Target, a DUF1330 domain-containing protein: MSAYVVFTRESTSDAEQMAQYAEKAPLAREGRDLTPLAFYGKFEVLEGSDIEGAVILRFPDMAAAREWYNSPEYQDALQHRLKGANYRVFIIEGLKETV

Starting binder, a nanobody (VHH) of 123 residues: QVQLVETGGGLVQAGGSLRLSCVASGGTIDHYYVGWFRQAPGKERDFVAGIDWNGALTYYQDSVKGRFTISRDNAKNTVYLQMNSLKPEDTAVYYCKARDSLVTKGRKSDPVWGRGTLVTVSS

The predicted pose of the binder on its target:
Amino acid sequence: MSAYVVFTRESTSDAEQMAQYAEKAPLAREGRDLTPLAFYGKFEVLEGSDIEGAVILRFPDMAAAREWYNSPEYQDALQHRLKGANYRVFIIEGLKETV
Amino acid sequence: QVQLVETGGGLVQAGGSLRLSCVASGGTIDHYYVGWFRQAPGKERDFVAGIDWNGALTYYQDSVKGRFTISRDNAKNTVYLQMNSLKPEDTAVYYCKARDSLVTKGRKSDPVWGRGTLVTVSS
Repeated sequence: MSAYVVFTRESTSDAEQMAQYAEKAPLAREGRDLTPLAFYGKFEVLEGSDIEGAVILRFPDMAAAREWYNSPEYQDALQHRLKGANYRVFIIEGLKETV
Repeated sequence: QVQLVETGGGLVQAGGSLRLSCVASGGTIDHYYVGWFRQAPGKERDFVAGIDWNGALTYYQDSVKGRFTISRDNAKNTVYLQMNSLKPEDTAVYYCKARDSLVTKGRKSDPVWGRGTLVTVSS
């Protein structure tokens, strides 16, 4: 079953750190079987607190999503995101794929 | 294949302004993250400013905040750096760098660099 990593960017406290994250994060996606489904596109908040943007990445399964998150390349980028912004990030298992 | 050319560099007195342009050709940069970097003599390239693919997010080095503004015009395939209140410490070769934000499997996210444009700020 596919897995989805969902990011919401809640607030930014250090734009220079986020610039470094933006430079490094693509390196963690190279060669991986993942598909960006939404990437900081236009959004509308229907309920709850405001956000600055959102990303949705599809992976072939939960294990692939965990491998990406725990990769040396992503963990290096992540240190900048943790210093620069407040996000919510989670993995959710998708529905069973059908033909 | 995307190629980048920087223009707008030159000599300017401290306190002056310059506008740099990063013009892309050989493909669109509509889905690219674009950054400006600078390299002073004897130093490594340092990040200056960045802009995401749709212009919604911009990023600045602390030393240029409030003085520099990055923007993009995707219809002209161009990214700009407006540099105001220039200081001698801003003297450097300025490079633009573009990277595809929407890399998918089987595709490498190799950046494209321009050749640079010299900015000299005199006291």

The site spans a helical stretch of the target, including Ala19, Ala22, Glu23 and Pro26, the loop that follows it, and a strand and loop around Phe39 and Tyr40. The binder's CDR1 and framework rest on the helical part, CDR2 meets target Phe39 and Tyr40, and CDR3 reaches from the helix over the adjoining loop. Residues are numbered sequentially along each chain, not by an antibody scheme. All structures and binding outcomes here are computed, and none has been measured.

Step 1. Are the combined binder swaps Y59N, K105F and D110E deleterious to binding of the target?

Result: Yes, they are predicted to be highly deleterious. In the starting design, binder Tyr59 rests against target Met18 and Ala19, binder Lys105 touches target Asp33, and binder Asp110 lies near the like charge of target Glu30. The variant cannot be placed reliably. Losing the aromatic ring may matter, but no single swap can be blamed.

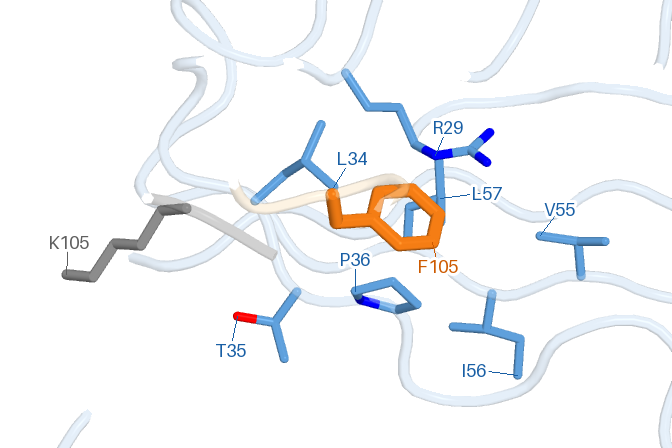
K105F, laid onto the earlier design's pose near target Arg29, Leu34 and Pro36, with the old side chain gray, the new one orange and target residues blue. These views use one predicted model apiece and draw its polar contacts as dashes; only those that persist from model to model count as bonds in the text.

Step 2. Is binding to the target enhanced by the CDR3 variant with R99L, S101T and L102I?

Result: No, predicted binding is diminished. Binder Arg99 originally forms a salt bridge with target Glu30 and leans on target Pro26. The backbone of binder Ser101 hydrogen-bonds to target Arg29, and both this serine and binder Leu102 touch target Phe39. The variant's position is too uncertain to show what survives, and the starting design stays.

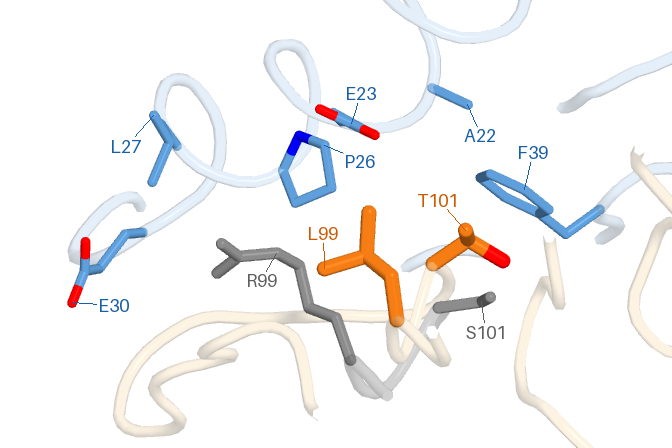
R99L and S101T with target Glu23, Pro26, Glu30 and Phe39.

Step 3. Judge the CDR2 variant with D52M and W53Y: does binding to the target drop?

Result: No, predicted binding climbs. Binder Asp52 only grazes target Tyr40, whereas methionine packs against it, plausibly because a flexible, nonpolar chain suits the ring better than a carboxylate does. Binder Tyr53 keeps the tryptophan's contact with target Phe39 and its hydrogen bond to that residue's backbone. The two contributions cannot be separated, and both swaps enter the best design so far.

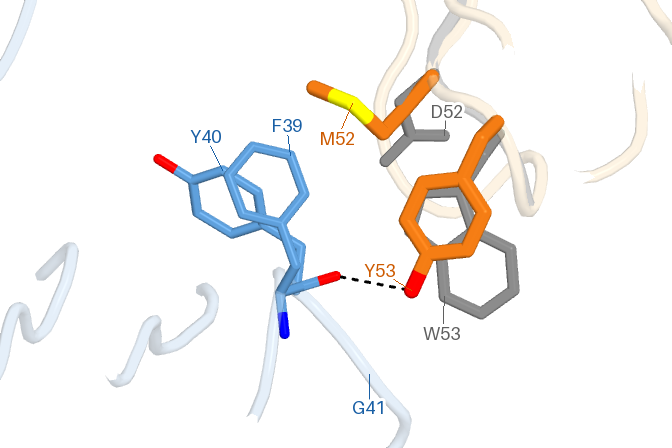
D52M and W53Y beside target Phe39, Tyr40 and Gly41.

Step 4. Is L102F, in CDR3, deleterious to binding of the target?

Result: Yes, it is computed to be deleterious. Binder Leu102 sits against target Phe39, and phenylalanine keeps that contact while reaching target Pro36. Binder Tyr59 also gains a hydrogen bond to target Arg9. These gains do not explain the decline, though a rigid ring may fit less comfortably.

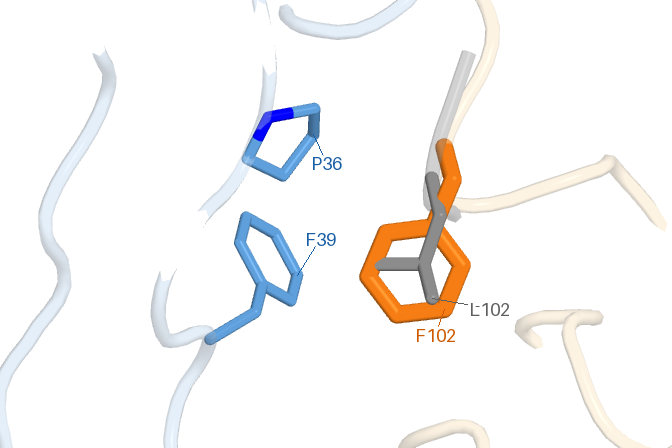
L102F with target Pro36 and Phe39.

Step 5. Is binding to the target enhanced by the variant with Y59W, R99Y and V103M?

Result: No, modelled binding is greatly diminished. In the best design so far, CDR2 Tyr59 covers target Ala15, Met18 and Ala19, CDR3 Arg99 now pairs with target Glu23, and CDR3 Val103 only brushes the target. The variant has no dependable pose, so added bulk and a lost charge are only possible causes.

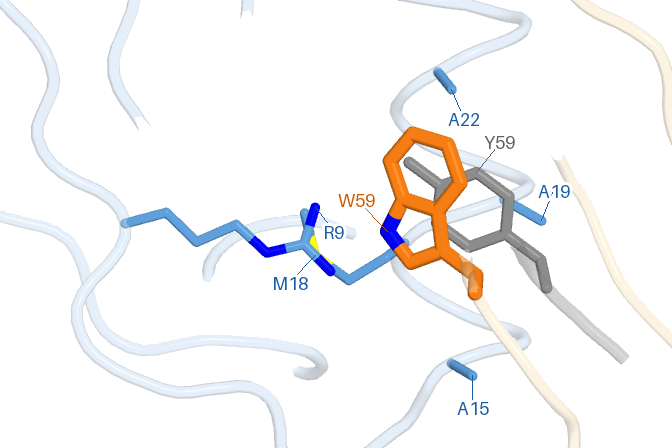
Y59W among target Arg9, Ala15, Met18 and Ala19.

Step 6. Judge the CDR3 variant with K105R and S109D: does binding to the target drop?

Result: Yes, it is predicted to drop. Binder Lys105 shares a backbone hydrogen bond with target Arg32 and lies against target Arg32 and Asp33, whereas arginine merely skims target Gly31. Binder Ser109 bonds through its backbone to target Glu30, but aspartate makes no lasting contact, perhaps because the two acids repel.

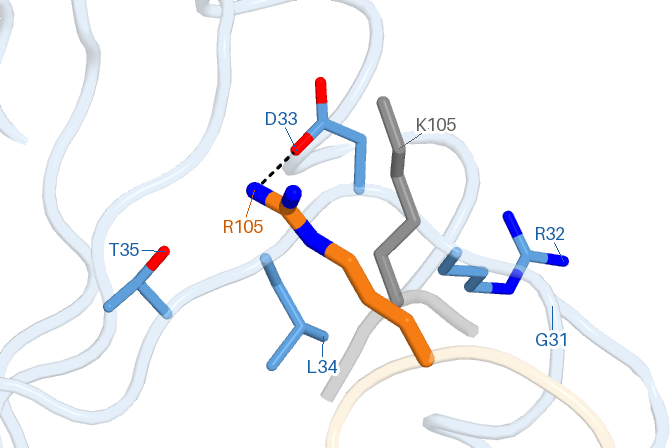
K105R near target Gly31, Arg32 and Asp33.

Step 7. Is R99L on its own deleterious to binding of the target?

Result: No, it is predicted to be advantageous. CDR3 gives up the arginine's salt bridge and hydrogen bond to target Glu23, but leucine nestles against target Glu23 and Pro26. Elsewhere, binder Phe47 meets target Glu16 and binder Lys108 meets target Glu30. Nonpolar packing may make up for the lost charge pair. The swap is kept, and it suggests that the setback in step 2 involves the accompanying swaps or the earlier background.

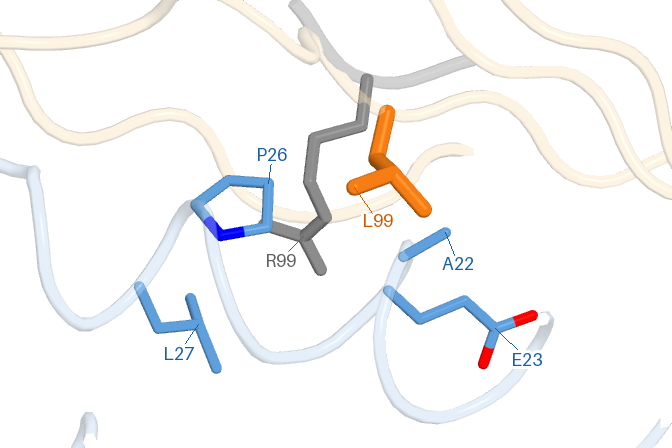
R99L with target Ala22, Glu23, Pro26 and Leu27.

Step 8. Is binding to the target enhanced by the CDR1 variant Y33F?

Result: No, computed binding is diminished. Binder Tyr33 lies against target Ala22 and Glu23, while phenylalanine touches target Ala19 and Ala22. The side chains differ only by a hydroxyl, which may help seat the ring beside the glutamate.

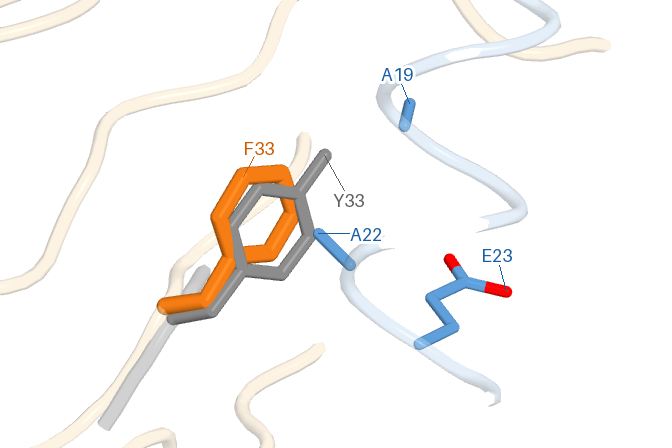
Y33F with target Ala19, Ala22 and Glu23.

Step 9. Judge the CDR3 variant with L102F and K108R: does binding to the target drop?

Result: Yes, modelled binding drops. Binder Phe102 again touches target Pro36 as well as Phe39, while binder Arg108 loses the lysine's contact with target Glu30. The outcome agrees with step 4, although either swap could contribute.

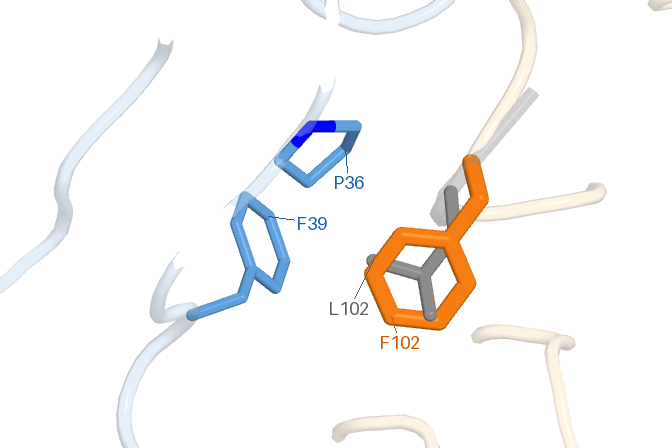
L102F beside target Pro36 and Phe39.

Step 10. Is P111L, in CDR3, deleterious to binding of the target?

Result: Yes, it is expected to be deleterious. Neither side chain makes a stable contact with the target, so direct contacts offer no explanation. Proline restricts the backbone and may help hold CDR3 in shape.

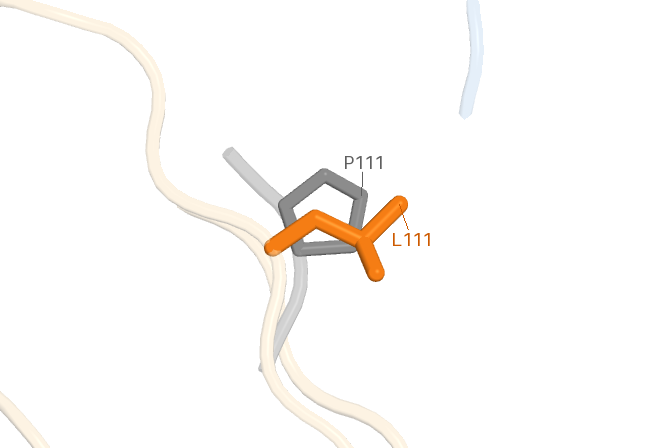
P111L, with no target residue near enough to be drawn.

Step 11. Is binding to the target enhanced by the CDR3 variant with S101G and T104N?

Result: No, predicted binding is sharply diminished. Binder Gly101 retains the backbone hydrogen bond to target Arg29. Binder Asn104 keeps the threonine's links to target Gly31 and Leu34 and adds a bond to the latter's backbone, but loses target Pro36. Further off, binder Tyr53 loses its hydrogen bond to target Phe39. These losses, or a loop loosened by glycine, may outweigh the gains.

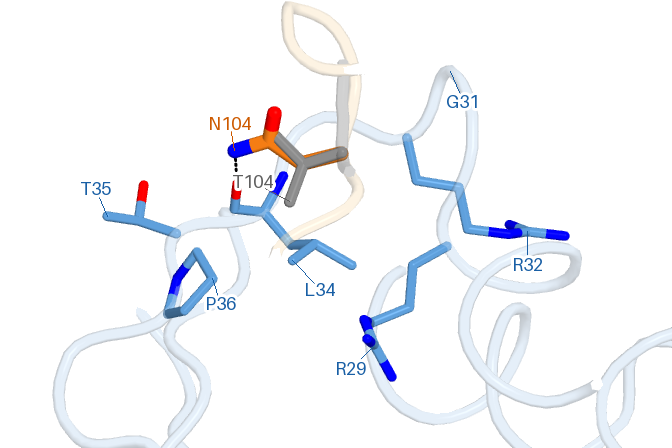
T104N among target Gly31, Leu34 and Pro36.

Step 12. Judge the T104S variant: does binding to the target drop?

Result: No, predicted binding holds about steady. Serine still touches target Leu34 but lacks the threonine's contact with target Pro36 and backbone bond with target Gly31. Its CDR3 neighbour Val103 gains contacts with target Pro26 and Arg29, which may compensate. The best design so far keeps threonine.

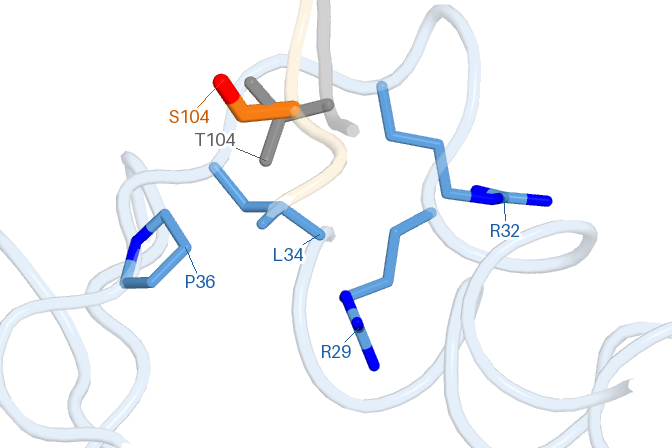
T104S with target Arg29, Arg32, Leu34 and Pro36.

Step 13. Is Y33L, in CDR1, deleterious to binding of the target?

Result: Yes, it is predicted to be severely deleterious. Leucine removes both the ring and the hydroxyl from the side chain facing target Ala22 and Glu23, and no trustworthy pose emerges. Since phenylalanine costs less, the flat ring itself probably helps against this helix.

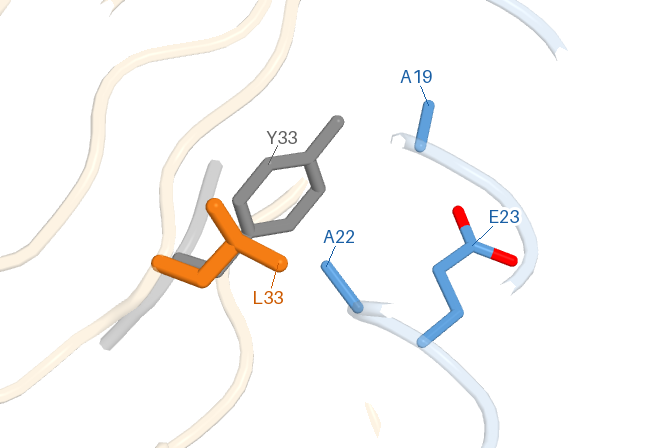
Y33L near target Ala19, Ala22 and Glu23.

Step 14. Is binding to the target enhanced by the variant with M52F, Y53V and V103P?

Result: No, computed binding is much diminished. In CDR2, Phe52 touches target Ala22 and Tyr40, where methionine touches target Phe39 and Tyr40. Binder Val53 still meets target Phe39 but has no hydroxyl to bond to its backbone. CDR3 position 103 trades target Glu30 for Pro26. The binder also shifts, pulling its Phe47 off target Glu16 and Ala19, so the swaps together appear to disturb the wider fit.

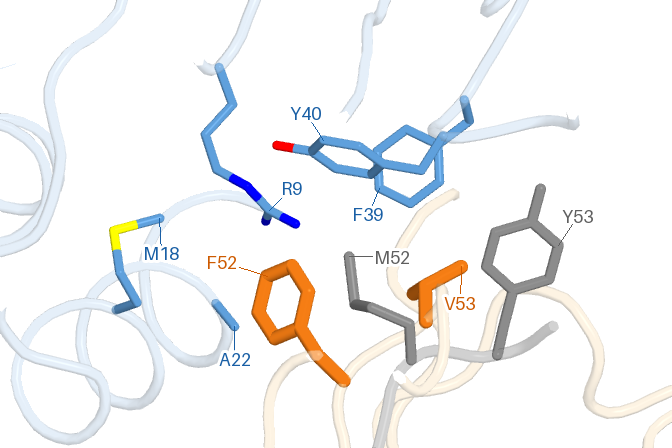
M52F and Y53V with target Ala22, Phe39 and Tyr40.

Step 15. Judge the CDR2 variant N54M: does binding to the target drop?

Result: Yes, predicted binding drops steeply. Binder Asn54 hydrogen-bonds to the backbone of target Tyr40, while methionine hardly reaches that residue. An exposed backbone group suits a short polar partner, and losing this bond is the likely cause.

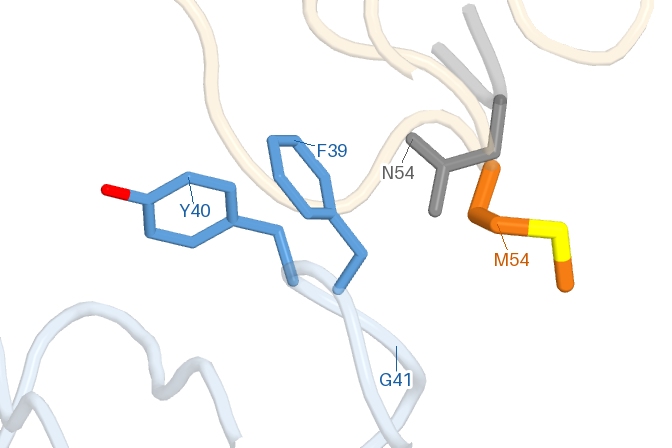
N54M beside target Phe39, Tyr40 and Gly41.

Step 16. Are A56L, L57I and L99R together deleterious to binding of the target?

Result: No, they are predicted to be advantageous. In CDR2, Ala56 scarcely meets target Tyr40, whereas leucine extends onto target Gly41 and Lys42. Binder Ile57 preserves the contacts with target Arg9 and Tyr40, and the restored binder Arg99 regains its salt bridge and hydrogen bond to target Glu23. Since step 7 favors leucine at 99, the new CDR2 packing is a plausible source of the gain, but no variant isolates it. All three swaps are carried forward.

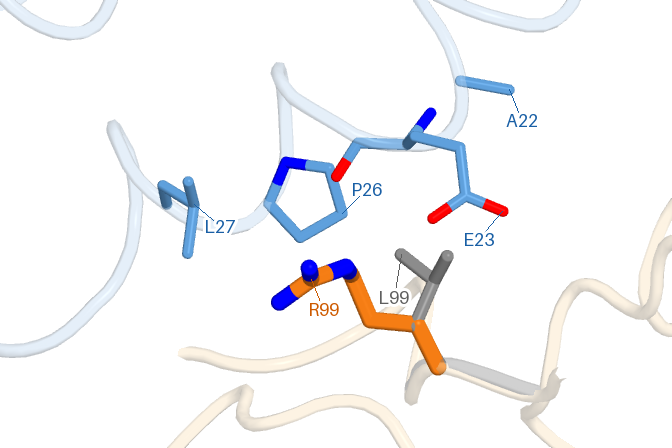
L99R with target Ala22, Glu23, Pro26 and Leu27.

Step 17. Is binding to the target enhanced by Y33F in this updated design?

Result: No, modelled binding is diminished. As in step 8, the CDR1 ring keeps target Ala22 but exchanges target Glu23 for Ala19. The same outcome in a second background strengthens the inference that the hydroxyl is useful.

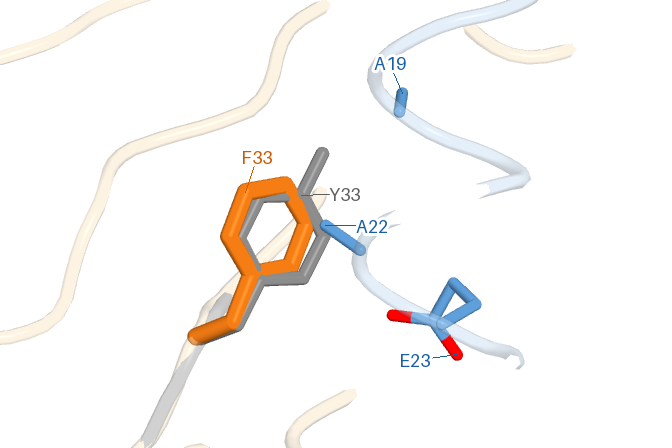
Y33F beside target Ala19, Ala22 and Glu23.

Step 18. Judge the CDR3 variant with D100G, S101N and L102I: does binding to the target drop?

Result: Yes, it is predicted to drop heavily. Before the swaps, binder Asp100 just brushes target Pro26, binder Ser101 bonds through its backbone to target Arg29, and binder Leu102 rests on target Phe39. The variant's placement is unreliable. Changing three consecutive residues may reshape the loop, but their separate effects are unknown.

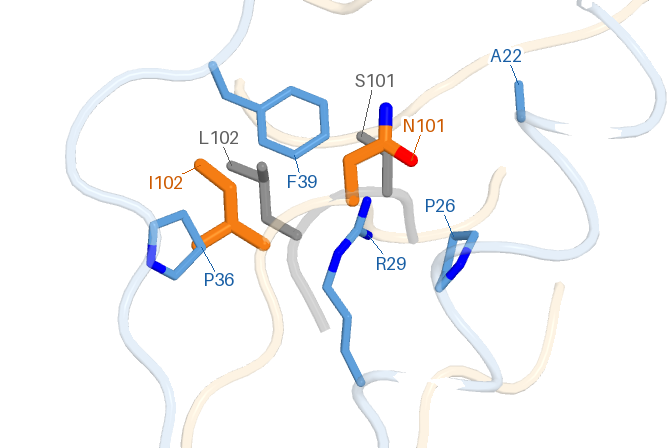
S101N and L102I near target Pro26, Arg29, Pro36 and Phe39.

The best design overall comes from step 16. It carries D52M, W53Y, A56L and L57I, with position 99 back at arginine. Its interface is modelled with confidence, and it is predicted to bind far better than the starting design.

Final sequence: QVQLVETGGGLVQAGGSLRLSCVASGGTIDHYYVGWFRQAPGKERDFVAGIMYNGLITYYQDSVKGRFTISRDNAKNTVYLQMNSLKPEDTAVYYCKARDSLVTKGRKSDPVWGRGTLVTVSS

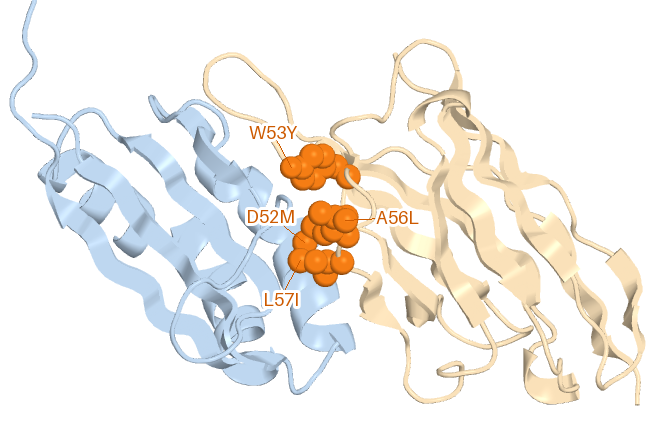
The whole final complex, with the target pale blue, the binder pale orange and side chains that differ from the start as orange spheres.

Around target Phe39 to Lys42, the predictions favor a CDR2 that combines hydrogen bonds to the target's backbone with nonpolar packing. Binder Tyr53 and Asn54 supply the bonds, and binder Met52, Leu56 and Ile57 add packing, although only position 54 is tested alone. Against the target's helical stretch, they favor tyrosine at binder position 33, with both ring and hydroxyl, alongside the aromatic binder residues Phe47 and Tyr59. Binder Lys97 pairs with target Glu23, while binder position 99 can serve with either arginine's salt bridge or leucine's packing, leucine coming out ahead in the only direct comparison.

Elsewhere in CDR3, the predictions favor keeping Leu102 against target Phe39, a small hydroxyl side chain at binder position 104, and the backbone hydrogen bonds made by binder Ser101, Lys105 and Ser109. They argue against phenylalanine or leucine at binder position 33, methionine at 54, phenylalanine at 102 and leucine in place of Pro111. Every variant that changes several CDR3 residues at once is also predicted to bind less well, which suggests that preserving this loop's shape matters more than adding contacts to it.